# Shaping an antibody against a DUF1330 protein

The target was a DUF1330 domain-containing protein from Pseudomonadota, possibly just one domain of it.

Target sequence: MLKKIMLSALVMASMTAHAMASRPAYYVAEFQATDPQGIKPYSEQVESTFKPYSGRFIVRGGVLDVKEGFGAQGRLVIIKFDSLKQAQDWYNSAGYQKIIPIRHRSGNSRTYIVEGQLD

Starting antibody Fv: VH: QVQLVQSGAEVKKPGASVKVSCKAFGYIFINDMIHWVRQAPGQGLEWVGWIIPENGKTNYAQKFQGRVTMTRDTSISTAYMELSRLRSDDTAVYYCARVRFDTHKADIWGQGTMVTVSS VL: DIQMTQSPSSVSASVGDRVTIACRASESIEDYLNWYQQRPGKAPQLLIYAASKLHSGVPSRFSGSGSGTDFTLTINSLQPEDFATYYCQQAYSKNRTFGGGTKLEIK

Backbone model:
Amino acid sequence: MLKKIMLSALVMASMTAHAMASRPAYYVAEFQATDPQGIKPYSEQVESTFKPYSGRFIVRGGVLDVKEGFGAQGRLVIIKFDSLKQAQDWYNSAGYQKIIPIRHRSGNSRTYIVEGQLD
Amino acid sequence: QVQLVQSGAEVKKPGASVKVSCKAFGYIFINDMIHWVRQAPGQGLEWVGWIIPENGKTNYAQKFQGRVTMTRDTSISTAYMELSRLRSDDTAVYYCARVRFDTHKADIWGQGTMVTVSS
Amino acid sequence: DIQMTQSPSSVSASVGDRVTIACRASESIEDYLNWYQQRPGKAPQLLIYAASKLHSGVPSRFSGSGSGTDFTLTINSLQPEDFATYYCQQAYSKNRTFGGGTKLEIK
Repeated sequence: MLKKIMLSALVMASMTAHAMASRPAYYVAEFQATDPQGIKPYSEQVESTFKPYSGRFIVRGGVLDVKEGFGAQGRLVIIKFDSLKQAQDWYNSAGYQKIIPIRHRSGNSRTYIVEGQLD
Repeated sequence: QVQLVQSGAEVKKPGASVKVSCKAFGYIFINDMIHWVRQAPGQGLEWVGWIIPENGKTNYAQKFQGRVTMTRDTSISTAYMELSRLRSDDTAVYYCARVRFDTHKADIWGQGTMVTVSS
Repeated sequence: DIQMTQSPSSVSASVGDRVTIACRASESIEDYLNWYQQRPGKAPQLLIYAASKLHSGVPSRFSGSGSGTDFTLTINSLQPEDFATYYCQQAYSKNRTFGGGTKLEIK
């Protein structure tokens, strides 16, 4: 009885730890500005749209040292989220979707969300 | 070497159209913008518009809206500018230039195409 | 559109002189300002980008300064090959605009 209870608790603790420990996710954007003035309202607002979803900048237009091939096409931005679902919920959120047309009309972009590994 | 080579001089009558070509050499055509700039005899530089070769998106100065069409053929690394309903004050040298997305500098210019509009 | 005003429209100077050309934007363009040189009968050539950054191969006697609305191109120790027309251009707005040009003539 004690062995069964301890084994069940260990399995449940392991299952809940796996469920609670989500892999991070990354929104990656390569932005080629055609309208530097026009993108300013997007740049000023975007952080407030992703913070409620655990988002934070980890790359924001840093120097790109290309080693092979073409590298990122334009300015590189990476926003880290605590989970893939939070990144997706942010992207589809009313707050983000309201400002996304500003980015679309102000330049070219390639954007994607990628799931990372647990640390 | 990186260069832009334009089509030859054109003589047109008022009301006609002209199509100027700009062929790119020595760089990846779809990585940068092409801008068109004109210069009437004895006058300054006038921006006409730009095209993004990767997707064909354009933007034109208000003055030319409705009369200019910019296109490209990525298979031959060539941009085009067509100006319709020509008038005598369209007489100018028309330049194409490569413009970098990150710095917004026009670092490579074509040799220019003289378009003369006369009755 | 953002209007770019250059002054003077022309300037006469001697070899060895220091020349200053001004460019004013109708609203802030931050540092999105380029300078071009055009010799007679030739295509324009880039000198300065981002208000103050020297393009590759441009002699160090050229320098750019300013931000916001007021910009300056300076040529130190003028050389014979510097007699040309100089244009500023804003790259801040979607619709680019040029200044009217400054013709630099030999005295």

The site spanned target Gln32 to Lys40, along with Phe70, Gln73 to Arg75, His104, Arg105 and Asn108. HC and LC mark the antibody's heavy and light chains, and numbering is sequential along each chain. All structures and binding outcomes here were computed predictions, and none was measured.

## Mutant 1: HC positions 31 and 54

This mutant had arginine in place of HC Asn31 and asparagine in place of HC Glu54. Both original residues grazed target Gln32 and Gln73.

With these substitutions made, the predicted interaction stayed about level, and the starting design remained the incumbent, or best so far. HC Arg31 lay against target Phe70 and Gln73 and hydrogen-bonded to the Gly71 backbone, while HC Asn54 made no lasting contact. The added contacts brought no evident net gain.

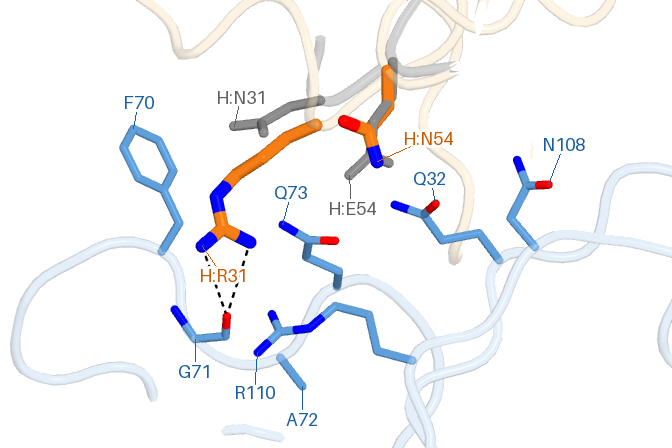
Arginine at HC 31 and asparagine at HC 54 near target Phe70, Gln73 and Asn108, with old side chains gray, new ones orange and target residues blue. The close-ups each come from a single predicted structure, whose polar contacts are dashed; the text goes by what most predictions agree on, which may be fewer bonds.

## Mutant 2: HC positions 54 and 104

Serine went in place of HC Glu54, a marginal contact, and glutamine in place of HC His104, which rested on target Ala33 and Pro36.

This binder was expected to bind more avidly than the incumbent, and both substitutions were kept. HC Gln104 retained target Pro36 and hydrogen-bonded to the Ala33 backbone. HC Phe101 also gained contact with that alanine, while HC Ser54 only brushed target Asn108. The glutamine's bond may have helped, though neither substitution was tested alone.

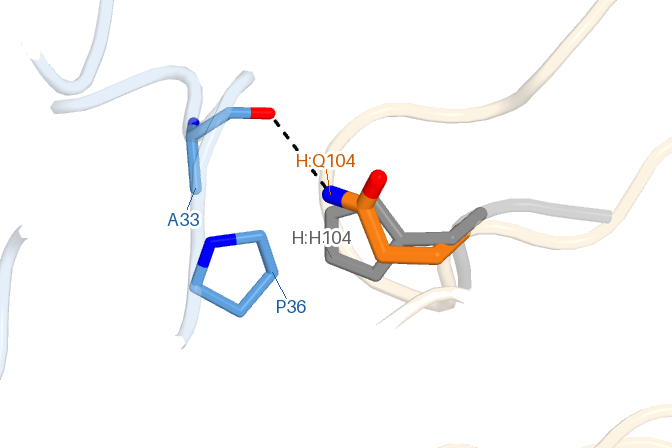
Glutamine in place of HC His104, beside target Ala33 and Pro36.

## Mutant 3: HC position 52 and LC position 92

Leucine went in place of HC Ile52, which touched target Thr34, and arginine in place of LC Tyr92. The tyrosine lay across target Pro36, Gln37 and Lys40, bonding backbone to backbone with Gln37.

The predicted effect was much weaker binding, so the incumbent stayed. No reliable pose emerged to show new contacts. Losing the ring and placing a positive charge near target Lys40 was a plausible cause, but the leucine could also have contributed.

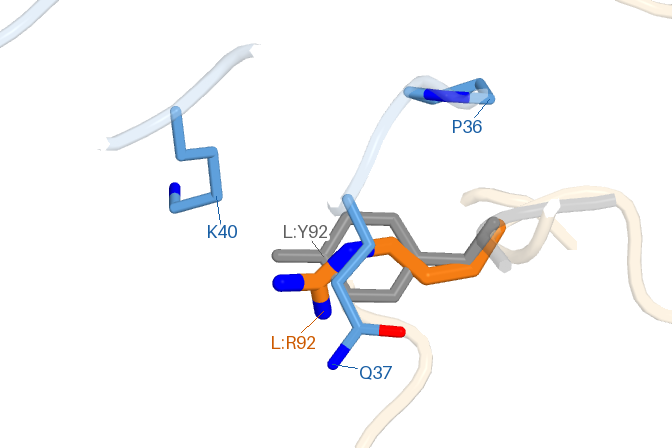
Arginine in place of LC Tyr92, with target Pro36, Gln37 and Lys40.

## Mutant 4: HC positions 28 and 101

Here leucine stood in place of HC Ile28, which met target Phe70, and threonine in place of HC Phe101, which covered target Gln32, Ala33 and Thr34.

Once both were made, the modelled interaction was roughly preserved, and neither was adopted. HC Leu28 still met target Phe70, while HC Thr101 kept only Gln32. A new hydrogen bond from the HC Ile30 backbone to target Gln73 perhaps offset the lost packing.

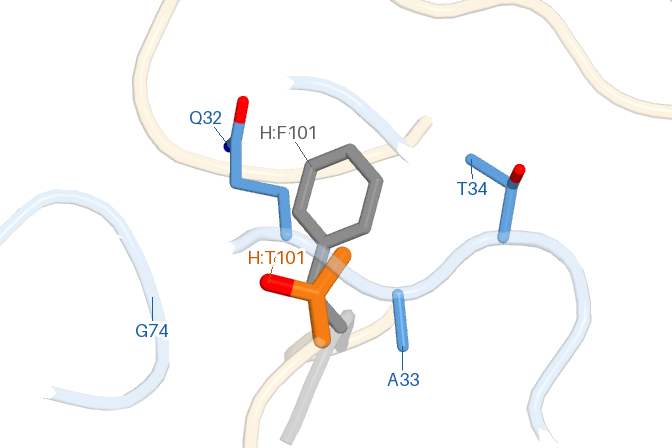
Threonine in place of HC Phe101, near target Gln32, Ala33 and Thr34.

## Mutant 5: HC positions 101 and 102

In the CDR-H3 loop, tyrosine went in place of HC Phe101, over target Gln32 to Thr34, and leucine in place of HC Asp102, which had no stable partner.

This binder was predicted to hold the target more tightly and became the incumbent. HC Tyr101 kept target Gln32 and hydrogen-bonded to Asn108, while HC Leu102 settled against target Gly74 and Arg75. Either the added hydroxyl or the new nonpolar surface could have explained the gain.

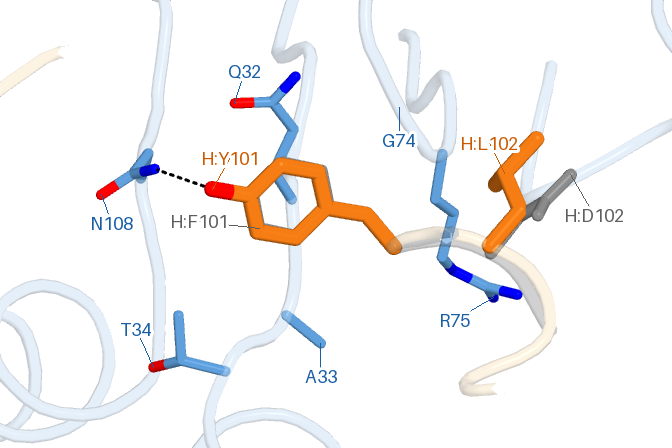
Tyrosine at HC 101 and leucine at HC 102, with target Gln32, Gly74, Arg75 and Asn108.

## Mutant 6: HC position 31

Arginine in place of HC Asn31 returned on its own. The asparagine skimmed target Gln32 and Gln73.

The expected effect was neither stronger nor weaker binding, leaving the incumbent unchanged. HC Arg31 again leaned on target Phe70 and Gln73. Immobilizing a long, flexible side chain may have cost as much as those contacts returned.

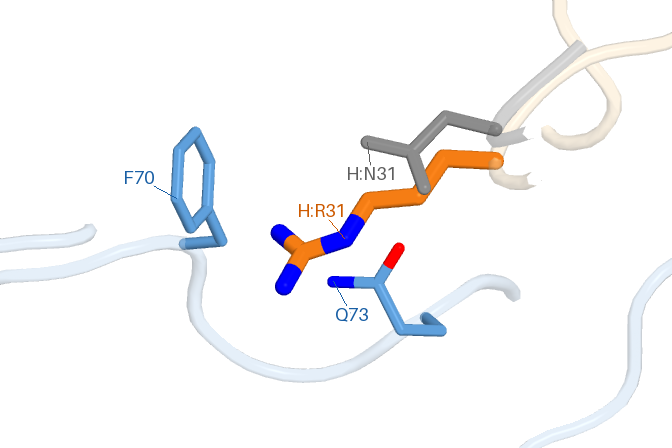
Arginine in place of HC Asn31, beside target Phe70 and Gln73.

## Mutant 7: HC position 57 and LC position 96

Threonine went in place of HC Lys57, which had no persistent contact, and leucine in place of LC Arg96, which hydrogen-bonded to the target Thr34 backbone.

With both made, the predicted interaction was badly undermined, and the pair was dropped. Neither new residue engaged the target steadily. Hydrogen bonds also vanished between HC Tyr101 and target Asn108, and between the LC Lys94 backbone and target Asp35. Leucine's side chain cannot donate a hydrogen bond, making the arginine's loss the likelier, though unproven, cause.

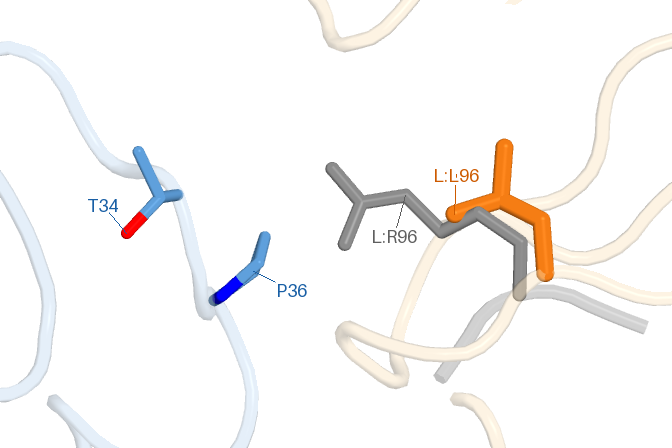
Leucine in place of LC Arg96, near target Thr34 and Pro36.

## Mutant 8: HC positions 101 and 102

This mutant carried glutamate in place of HC Tyr101, partner to target Gln32 and Asn108, and isoleucine in place of HC Leu102, which touched target Gly74 and Arg75.

It was expected to bind far less avidly than the incumbent and was discarded. HC Glu101 contacted target Gln32, Ala33 and Gly74, trading the Asn108 bond for one to the Ala33 backbone. HC Ile102 kept target Arg75, and HC Ile30 and HC Asn31 gained backbone hydrogen bonds. The cost of burying a charge may have outweighed these additions.

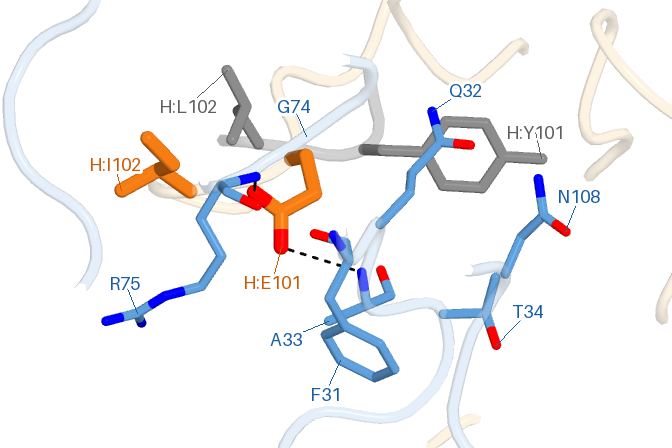
Glutamate at HC 101 and isoleucine at HC 102, with target Gln32, Ala33, Gly74 and Arg75.

## Mutant 9: LC position 93

Methionine went in place of LC Ser93, which lightly touched target Asp35 and Gln37.

The computed effect was weaker binding, so serine stayed. Methionine's contacts were just as faint, and LC Glu27 lost its hydrogen bond to target Gln37, suggesting that the extra bulk disturbed a neighbour.

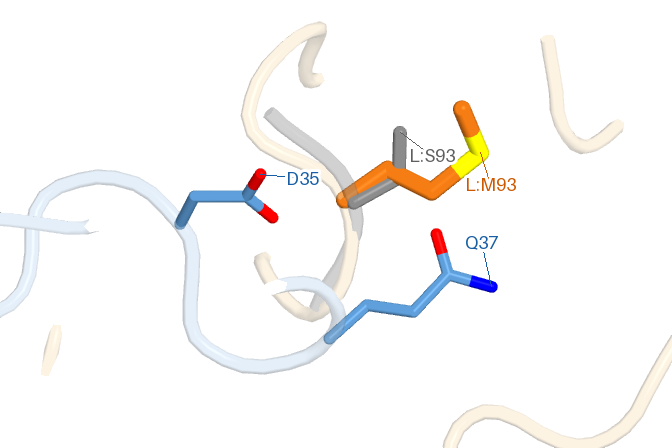
Methionine in place of LC Ser93, beside target Asp35 and Gln37.

## Mutant 10: HC position 52

Valine went in place of HC Ile52, which now pressed against target Thr34 and Asn108.

Once this substitution was made, the predicted interaction strengthened, giving a new incumbent. HC Val52 only grazed those residues, so contacts alone did not explain the gain. Removing one carbon may have eased crowding.

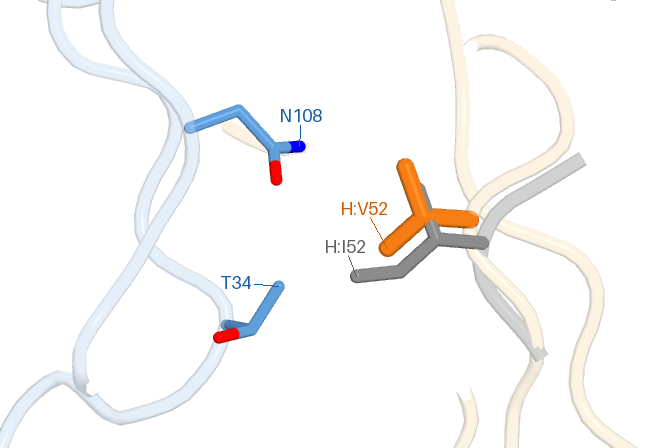
Valine in place of HC Ile52, near target Thr34 and Asn108.

## Mutant 11: HC positions 31 and 52

Tyrosine went in place of HC Asn31, which brushed target Gln32, Phe70 and Gln73, and tryptophan in place of HC Val52, at the fringe of target Thr34 and Asn108.

This binder was predicted to bind much less avidly and was set aside. HC Tyr31 met target Phe70 and Gln73. HC Trp52 pressed on target Gln32, Thr34 and Asn108, hydrogen-bonding to Gln32. HC Tyr101 gained target Gly74 but lost its Asn108 bond, hinting that the bulky indole disrupted the fit.

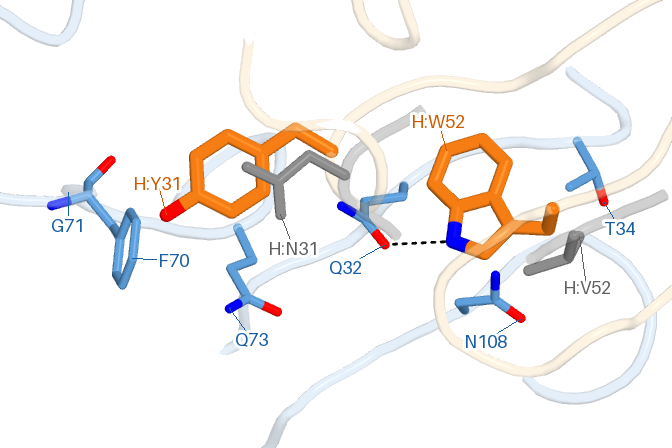
Tryptophan at HC 52 and tyrosine at HC 31, with target Gln32, Thr34, Phe70 and Asn108.

## Mutant 12: HC position 102

Phenylalanine went in place of HC Leu102, which rested on target Arg75.

The expected effect was weaker binding, and leucine was retained. The ring found no consistent contact, perhaps being too large and rigid to sit where leucine had.

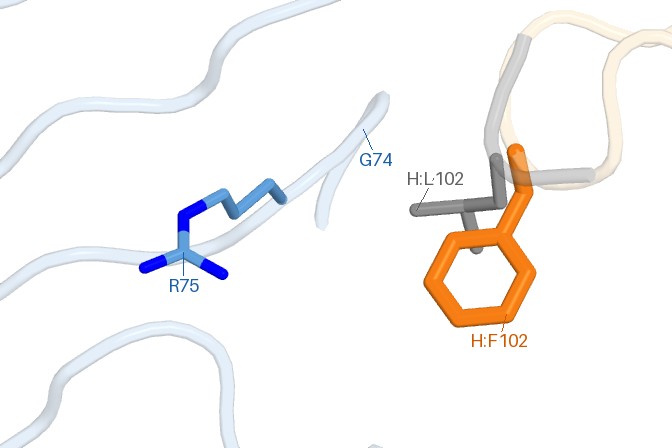
Phenylalanine in place of HC Leu102, with target Gly74 and Arg75.

## Mutant 13: HC position 57

Arginine went in place of HC Lys57, which just reached target His104 and Arg105.

With this substitution, the modelled interaction was essentially preserved, and the incumbent stood. HC Arg57 hydrogen-bonded to the target His104 backbone and lay against Arg105. Closer approach of like charges may have cancelled the benefit.

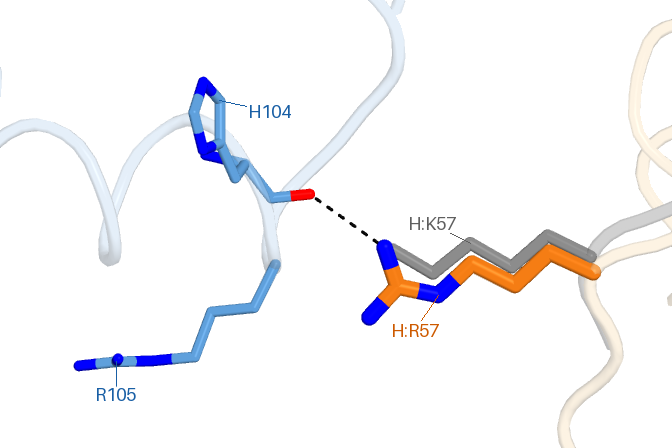
Arginine in place of HC Lys57, beside target His104 and Arg105.

## Mutant 14: HC position 101 and LC position 91

Serine went in place of HC Tyr101, which covered target Gln32 and Ala33 and bonded to Asn108. Valine went in place of LC Ala91, which skimmed target Pro36.

This binder was expected to bind less avidly than the incumbent and was not kept. HC Ser101 retained only target Gln32, to which the HC Asn31 backbone gained a hydrogen bond, and LC Val91 remained marginal. Serine was probably too short to reach target Asn108, though valine's share was unresolved.

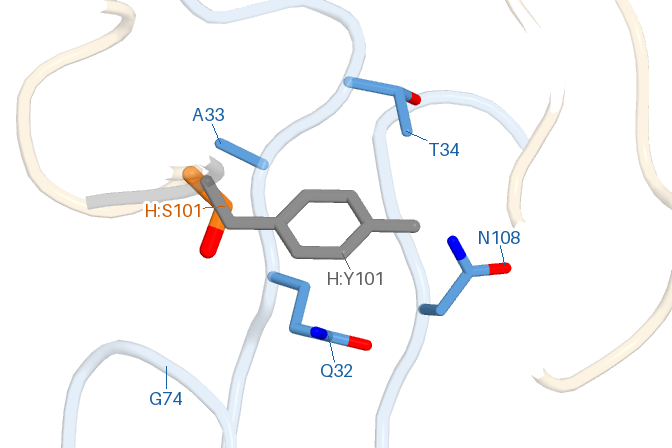
Serine in place of HC Tyr101, near target Gln32, Ala33 and Asn108.

## The resulting design

Mutant 10 was the best overall, with a confidently modelled interface and far stronger predicted binding than the start. It had acquired HC Val52, Ser54, Tyr101, Leu102 and Gln104.

Final sequence: VH: QVQLVQSGAEVKKPGASVKVSCKAFGYIFINDMIHWVRQAPGQGLEWVGWIVPSNGKTNYAQKFQGRVTMTRDTSISTAYMELSRLRSDDTAVYYCARVRYLTQKADIWGQGTMVTVSS VL: DIQMTQSPSSVSASVGDRVTIACRASESIEDYLNWYQQRPGKAPQLLIYAASKLHSGVPSRFSGSGSGTDFTLTINSLQPEDFATYYCQQAYSKNRTFGGGTKLEIK

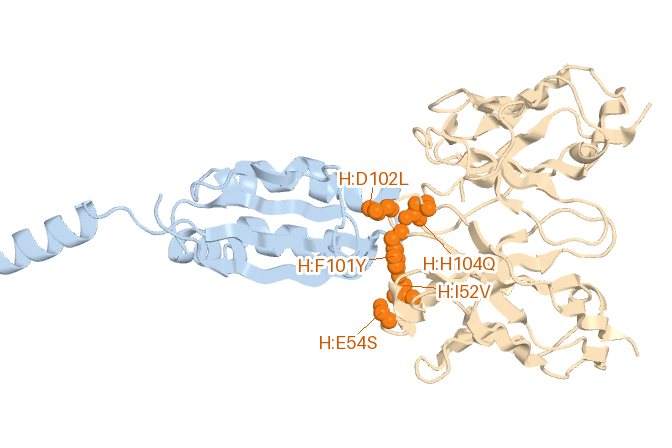
The final complex, with the target pale blue, the binder pale orange and side chains that differ from the start as orange spheres.

## What this target wanted

The predictions favored a grip on target Gln32 to Lys40 that combined packing with hydrogen bonds to the backbone. HC Met33 and Trp50 covered target Thr34, while LC Arg96 and HC Gln104 bonded to the target's main chain. LC Tyr32 and Tyr92 supplied rings against target Pro36. LC Lys94 met target Asp35, and the acidic LC Glu27 and Glu30 paired with target Gln37 and Lys40, respectively.

Around that core, they favored tyrosine at HC 101 to reach target Asn108, leucine at HC 102 against target Arg75, and a small nonpolar residue at HC 52. They disfavored methionine at LC 93 and phenylalanine at HC 102. Paired substitutions also cautioned, less conclusively, against bulk at HC 52, negative charge at HC 101, and replacing LC Tyr92 or Arg96. Extra contacts from arginine at HC 31 or 57 brought no clear predicted benefit.